# Editing a nanobody against a bacterial branched-chain amino acid aminotransferase

The nanobody covers a helix, a strand and neighbouring loops on its target, a bacterial branched-chain amino acid aminotransferase.

Target sequence: MLEAKDRGADNGIFIDQRGMVAESSNMNVAFVTKGRVFRHPPFDAILTGITIQRVLQFAERLVQQGELKEIRIADIPVTEGRQAAEMMLIGSSIKVAPVVQWDGQPIGDGKPGPITKKLLEMWNEDTRSATDQLVAVPYPD

Starting nanobody: QVQLQESGGGLVQPGGSLRLSCAASGTSFLPYYMGWYRQAPGKERELVASILKLGSATYAESVEGRFTISRDNVKNTLYLQMNSLKPEDTAMYYCRDLISTSWGQGTQVTVSS

Co-folded model of the target and the binder:
């Protein structure tokens, strides 16, 4: 269980001068609204994380399946983030990690949310499948 | 690596429509996350619309409801359908791969009576 910070540059959540959620250079932050909208802040000129790229692909599949209503990559006011149903951090070492508190206040019901769990499951299945395909050799007959 | 070429700009009257195209070459697939930016004289480039591989799109508030971004992943082409054009839509429009730093050369859209 991760607790997010909304100040400083210590790999926590940055809030910019306009009151919008920003992301650190080490991790991406994302939310799922109570209306099942996957939210991510705008990407700066540098969008480089392999993990966030793959997670966006998974989230897009969840839209196609009806589990998410849509994906919106745009400014997120802090108030919208604090009122989200789910919050997560995404990065190469943590993969997809739920955030259940922000400054001591629960996000949603204070538990890892279903979309966050599904995205991590999809990540884990994708990683295992890629490894398995390196050794896809049929046994001799 | 990826090379982007915009087309479809021009002069149009207020209320008119234009369809911009962006052809990608030097790649087998259109990049996963693509967008259209615009830059009016004396202003910074701004994101107008973006689209993910399966069609999930986000729009700037100023164009939502009037512009439609789309992509053809077989032809490796990104589109921007611009309807109900206004003078404030006058700008150079750029196609961009939002995963890398690749930009197109731009295509001019001018909306004037």
């Amino acid at each position: 269980m991760l607790e997010a910070k909304d100040r400083g540059a210590d790999n926590g959540i940055f809030i910019d001068q306009r009151g919008m959620v920003a992301e650190s250079s080490n991790m991406n932050v994302a939310f799922v609204t109570k209306g099942r909208v996957f939210r991510h802040p705008p990407f700066d000129a540098i969008l480089t994380g392999i993990t966030i790229q793959r997670v966006l692909q998974f989230a897009e599949r969840l839209v196609q399946q009806g589990e998410l209503k849509e994906i919106r990559i745009a400014d997120i006011p802090v108030t919208e983030g604090r009122q989200a149903a789910e919050m997560m951090l995404i990065g190469s070492s943590i993969k997809v990690a739920p955030v259940v508190q922000w400054d001591g206040q629960p996000i949603g019901d204070g538990k890892p949310g279903p979309i966050t769990k599904k995205l991590l499951e999809m990540w884990n299945e994708d990683t295992r499948s890629a490894t398995d395909q390196l050794v896809a050799v049929p046994y001799p007959d | 690596q990826v090379q982007l070429q915009e087309s479809g700009g021009g002069l149009v009257q207020p209320g008119g429509s234009l369809r911009l195209s962006c052809a990608a070459s030097g790649t087998s697939f259109l990049p996963y996350y693509m967008g259209w930016y615009r830059q009016a004289p004396g202003k910074e480039r701004e994101l107008v619309a973006s689209i993910l591989k399966l069609g999930s799109a986000t729009y700037a508030e100023s164009v939502e409801g009037r512009f439609t971004i789309s992509r053809d992943n077989v032809k490796n082409t990104l589109y921007l359908q611009m309807n109900s054009l206004k003078p404030e839509d006058t700008a150079m429009y750029y196609c961009r791969d939002l995963i890398s730093t690749s930009w197109g050369q731009g295509t001019q859209v001018t909306v004037s009576s």

The target's helix supplies Q53, L56, Q57, E60 and Q64, its strand I71 to I73, and its loops residues such as F43 and T48. Numbering is sequential along each chain, not by antibody convention. All structures and binding outcomes here are computed, not measured.

Each variant edits the template, the best nanobody so far, and is compared with it.

## Y to S at position 32, L to K at position 52

Can these edits be regarded as beneficial for engaging the target? No, they are predicted to be highly detrimental.

In the template, Y32 hydrogen-bonds to the target's L56, Q57 and E60, while L52 rests against target E60 and I71. The variant cannot be placed reliably, so lost aromatic and aliphatic packing is only a possible cause.

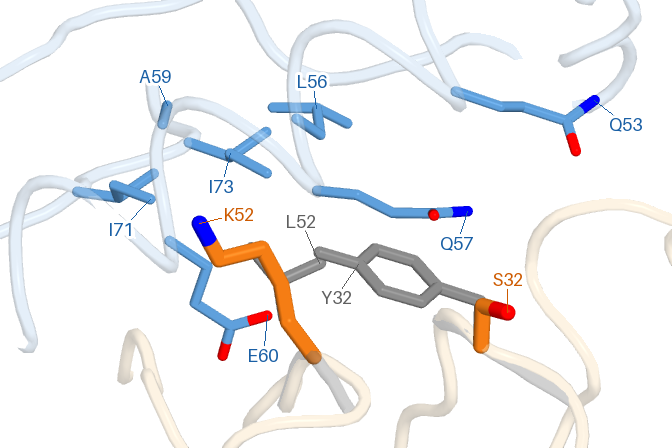
Binder edits S32 and K52 overlaid on the template's pose near target Q57, E60 and I71, with old side chains gray, new ones orange and target residues blue. Dashes in these pictures mark polar contacts in a single prediction; some don't hold up in repeat predictions, and the text doesn't count them.

## T to S at position 58, L to I at position 98

Is this pair a help, a hindrance or neither? A help, the prediction says.

S58 keeps threonine's hydrogen bond to the target's I73 backbone and adds packing against R72 and I73. Where L98 only grazes target L47, I98 meets target F43. Binder I99 gains target T48, although Y32 loses its backbone bonds to the helix. Shedding a methyl may let position 58 settle against the strand, but either edit could be responsible. Both enter the template.

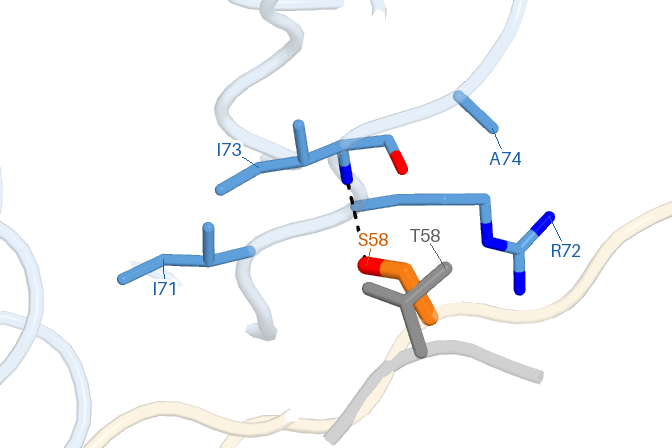
T to S at position 58, beside target I71 to A74.

## S to F at position 50, R to M at position 96

Are these edits likely to harm binding? Yes, severe harm is predicted.

S50 has no stable partner, whereas F50 reaches target F43 and I73. M96 lies against target A45, which R96 only brushes. The nanobody shifts, and its Y33 leaves F43 and I73 for target Q53, suggesting that the new ring displaces an existing contact.

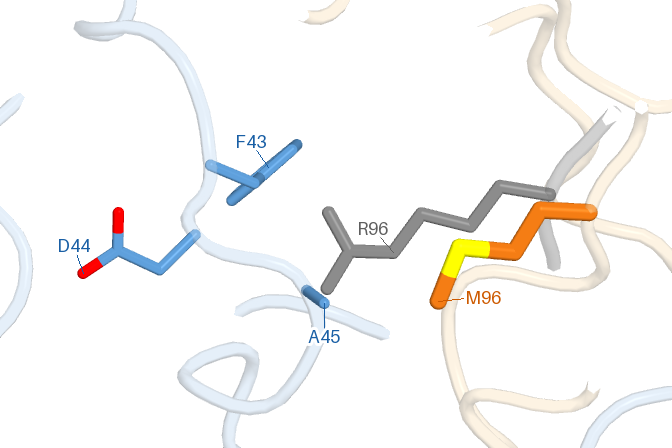
R to M at position 96, beside target F43, D44 and A45.

## G to Y at position 55, S to T at position 58

Would this variant be a stronger or weaker candidate? Much weaker, as modelled.

Y55 preserves glycine's backbone bond to target E60 without adding contacts. T58 still bonds to target I73 but gives up serine's packing on the strand. That loss may contribute, as may a loop shape that needs glycine's flexibility.

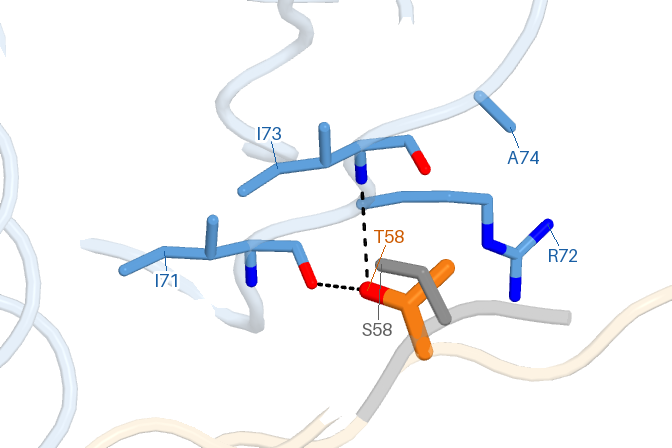
S to T at position 58, beside target I71 to A74.

## Y to R at position 33, S to N at position 56

Is this variant a weaker or stronger partner? Far weaker, it appears from the prediction.

The template's Y33 lies against target F43 and I73, while S56 bonds to target E60 through both backbone and side chain. No dependable pose emerges for the variant. Arginine's charge may suit the nonpolar patch poorly, and asparagine may not reproduce serine's short-reach bond.

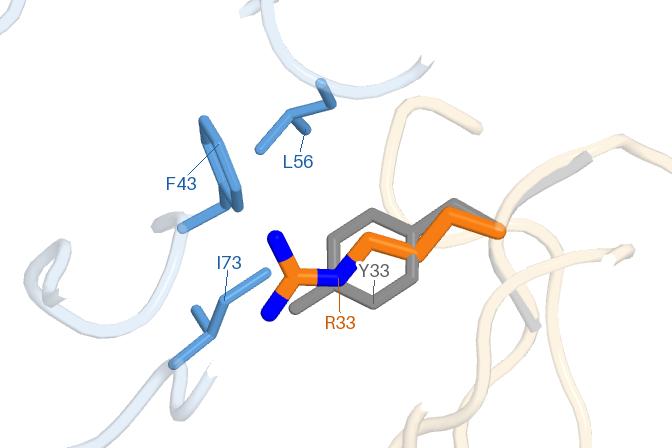
Y to R at position 33, overlaid on the template's pose near target F43, L56 and I73.

## K to E at position 53, S to F at position 56

Does the binder become less sticky toward the target? Yes, it is expected to be far less sticky.

K53 only skims target E60, but glutamate could bring like charges together. F56 removes the hydroxyl that bonds to E60 and adds considerable bulk. Both explanations are tentative, since the variant's placement is uncertain.

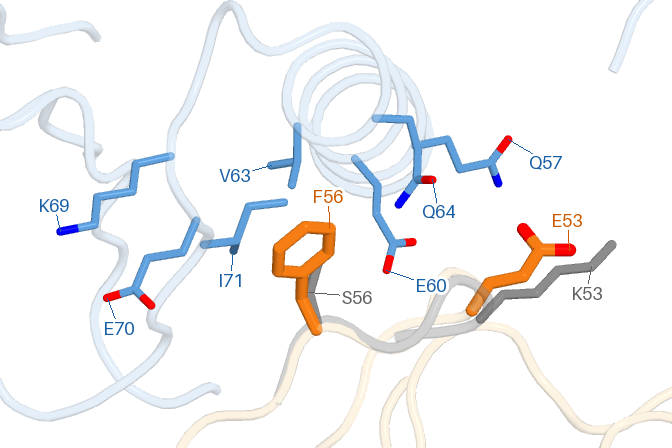
Binder edits E53 and F56 overlaid on the template's pose near target E60, Q64 and I71.

## S to W at position 50, A to F at position 57

Can these rings be considered beneficial? No, they are computed to be very detrimental.

Unlike serine, W50 reaches target I73, while F57, like alanine, hardly meets target I71. The pose moves: binder Y33 trades target F43 and I73 for L47 and Q53, and binder L52 loses I71. Bulk at position 50 again seems to dislodge Y33.

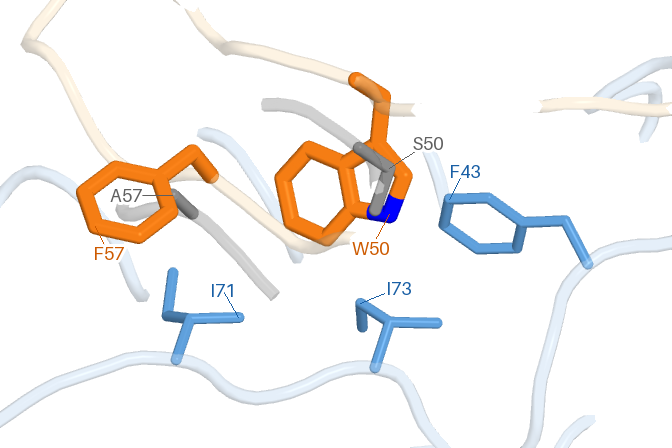
Binder edits W50 and F57, beside target F43, I71 and I73.

## L to T at position 54, S to W at position 58

What is the verdict here: help, hindrance or neither? A major hindrance, by prediction.

The template's L54 leans on target E60 and Q64, and S58 fits against the strand. Threonine may reach the helix less well, and tryptophan may crowd the strand, but there is no trustworthy pose to confirm either.

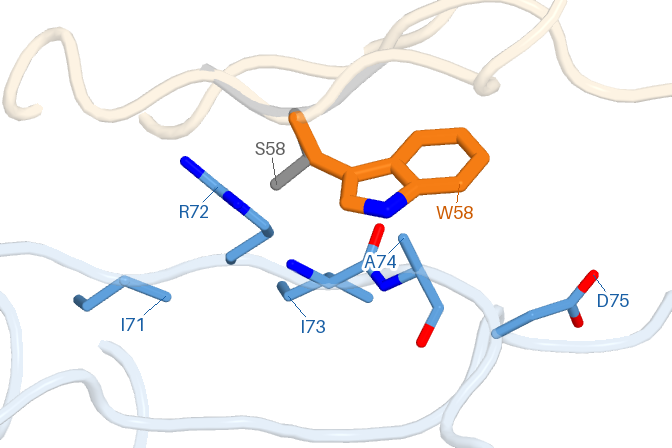
S to W at position 58, overlaid on the template's pose near target I71 to D75.

## S to N at position 58, T to N at position 101

Are two asparagines likely to be harmful? Yes, they are predicted to weaken binding.

N58 bonds to the target's backbone at I71 instead of I73, keeping its packing only with R72, and binder S56 loses I71. N101 touches target A45 where threonine has no lasting contact, apparently too little to offset the disturbed strand contacts.

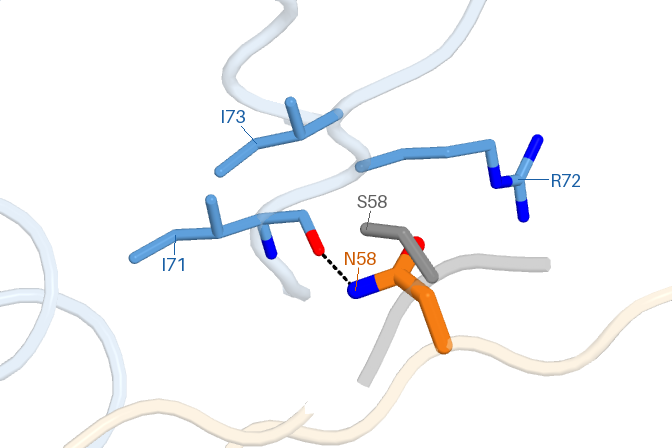
S to N at position 58, beside target I71, R72 and I73.

## Y to F at position 33, I to V at position 99

Would this variant make a stronger or weaker candidate? Stronger, it seems from the modelling.

Without its hydroxyl, the ring at 33 moves from target F43 and I73 to the helix residues Q53, L56 and Q57. V99 retains isoleucine's contacts with target T48 and Q53. Binder Y32 gains packing against target E60, and the binder's framework L47 meets target P42, though L52 loses target I71. The ring's new seat plausibly helps, but neither edit is tested alone. Both join the template.

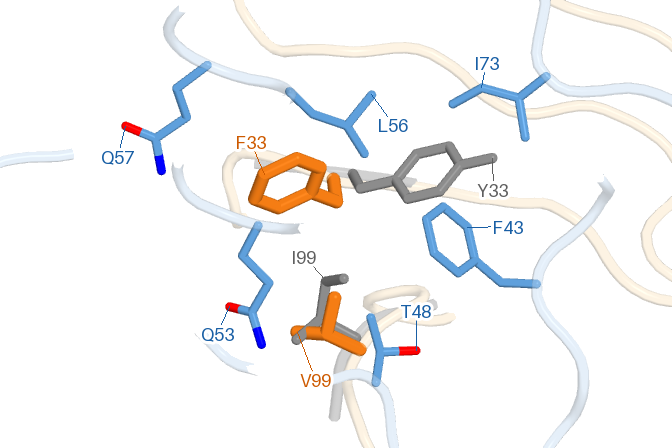
Binder edits F33 and V99, among target F43, T48, Q53, L56, Q57 and I73.

## K to S at position 53, L to M at position 54

Is this a weaker or stronger partner for the target? Weaker, the computation suggests.

Position 53 remains marginal, and M54 keeps leucine's contacts with target E60 and Q64. Binder Y32 loses its packing against E60, while L52 regains target I71. These small exchanges do not clearly explain the decline.

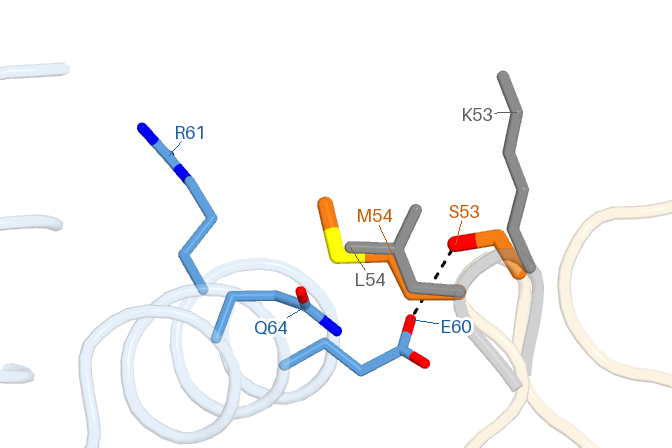
Binder edits S53 and M54, beside target E60, R61 and Q64.

## S to T at position 58, I to V at position 98

Do these edits make the binder less sticky? Yes, less sticky in the prediction.

T58 holds target I73 but loses R72, while V98 still meets target F43. Binder F33 drifts from target Q53 toward F43 and I73, and the framework contact with target P42 disappears. A new backbone bond from binder K53 to target E60 apparently fails to compensate.

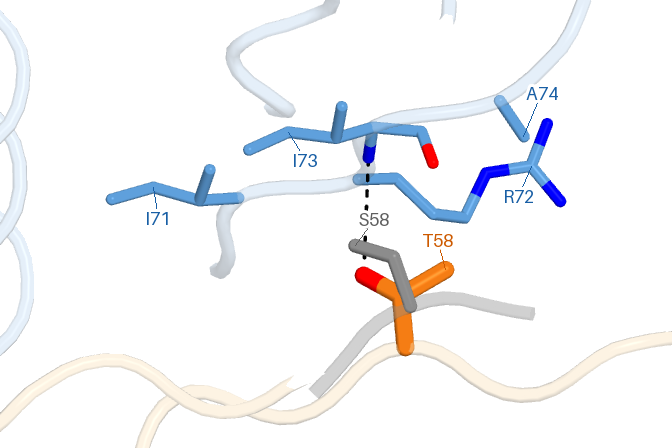
S to T at position 58, beside target I71 to A74.

## L to F at position 54, Y to I at position 59

Can this pair be called beneficial for engagement? No, its predicted effect is strongly detrimental.

F54 keeps target E60 but loses leucine's contact with Q64, and position 59 stays peripheral. Binder Y32 and F33 each lose some helix packing, although F33 gains target F43 and I73, and R96 bonds to target D44's backbone. A rigid ring at 54 may fit the helix poorly.

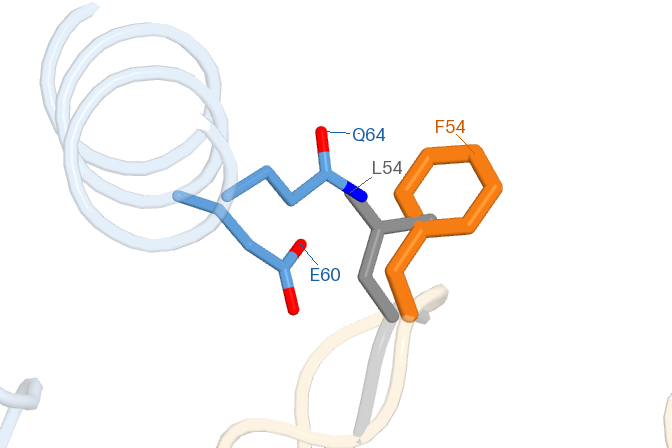
L to F at position 54, beside target E60 and Q64.

## S to R at position 58, V to L at position 99

Are these edits a help, a hindrance or neither? A large hindrance is expected.

The template's S58 sits against target R72 and I73, and V99 against target T48 and Q53. Arginine could crowd the strand and repel R72, but the variant has no reliable pose, and leucine's share is unknown.

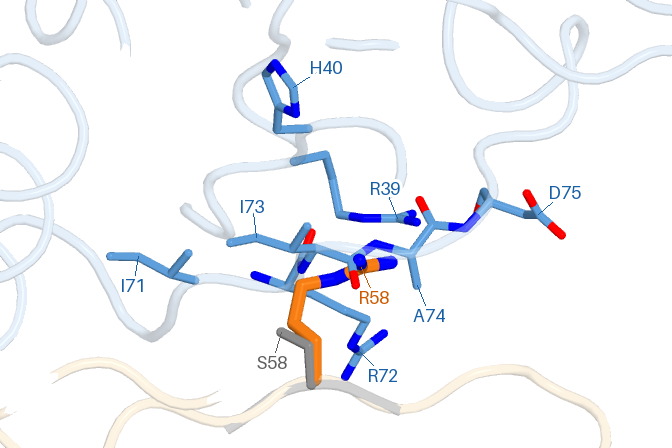
S to R at position 58, overlaid on the template's pose near target R39, H40 and I71 to D75.

## F to Y at position 33, S to T at position 58

Is restoring these starting residues likely to harm binding? Yes, the predicted harm is large.

Y33 leaves the helix for target F43 and I73, and T58 keeps only its bond to the I73 backbone. Binder Y32 and L47 lose their packing against target E60 and P42, though L52 regains target I71. An added hydroxyl and methyl together seem enough to upset the fit.

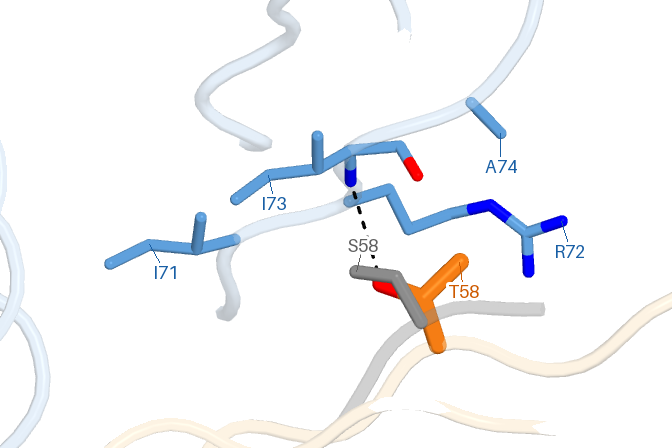
S to T at position 58, beside target I71 to A74.

## What this target wants from a binder

The best design carries F33, S58, I98 and V99. It is predicted to bind far better than the start, with a confidently modelled interface.

Final sequence: QVQLQESGGGLVQPGGSLRLSCAASGTSFLPYFMGWYRQAPGKERELVASILKLGSASYAESVEGRFTISRDNVKNTLYLQMNSLKPEDTAMYYCRDIVSTSWGQGTQVTVSS

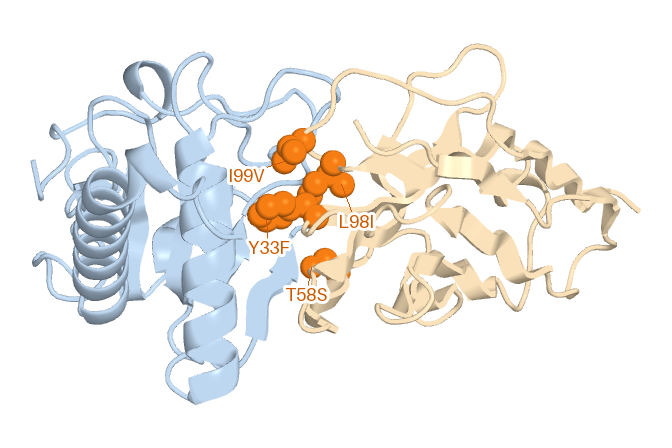
The final complex, with the target pale blue, the binder pale orange and side chains that differ from the start as orange spheres.

The predictions favor a CDR2 that surrounds target E60 with backbone hydrogen bonds from L54, G55 and S56, plus the S56 hydroxyl. They favor a small serine at 58 against the target's strand, and aromatic Y32 and F33 against its helix. In CDR3, branched nonpolar I98 and V99 cover target F43, T48 and Q53.

Because the edits come in pairs, individual preferences remain inferences. The predictions argue against large rings at 50 and 54 through 58, serine at 32, added positive charge at 33, 52 or 58, and even threonine's extra methyl at 58.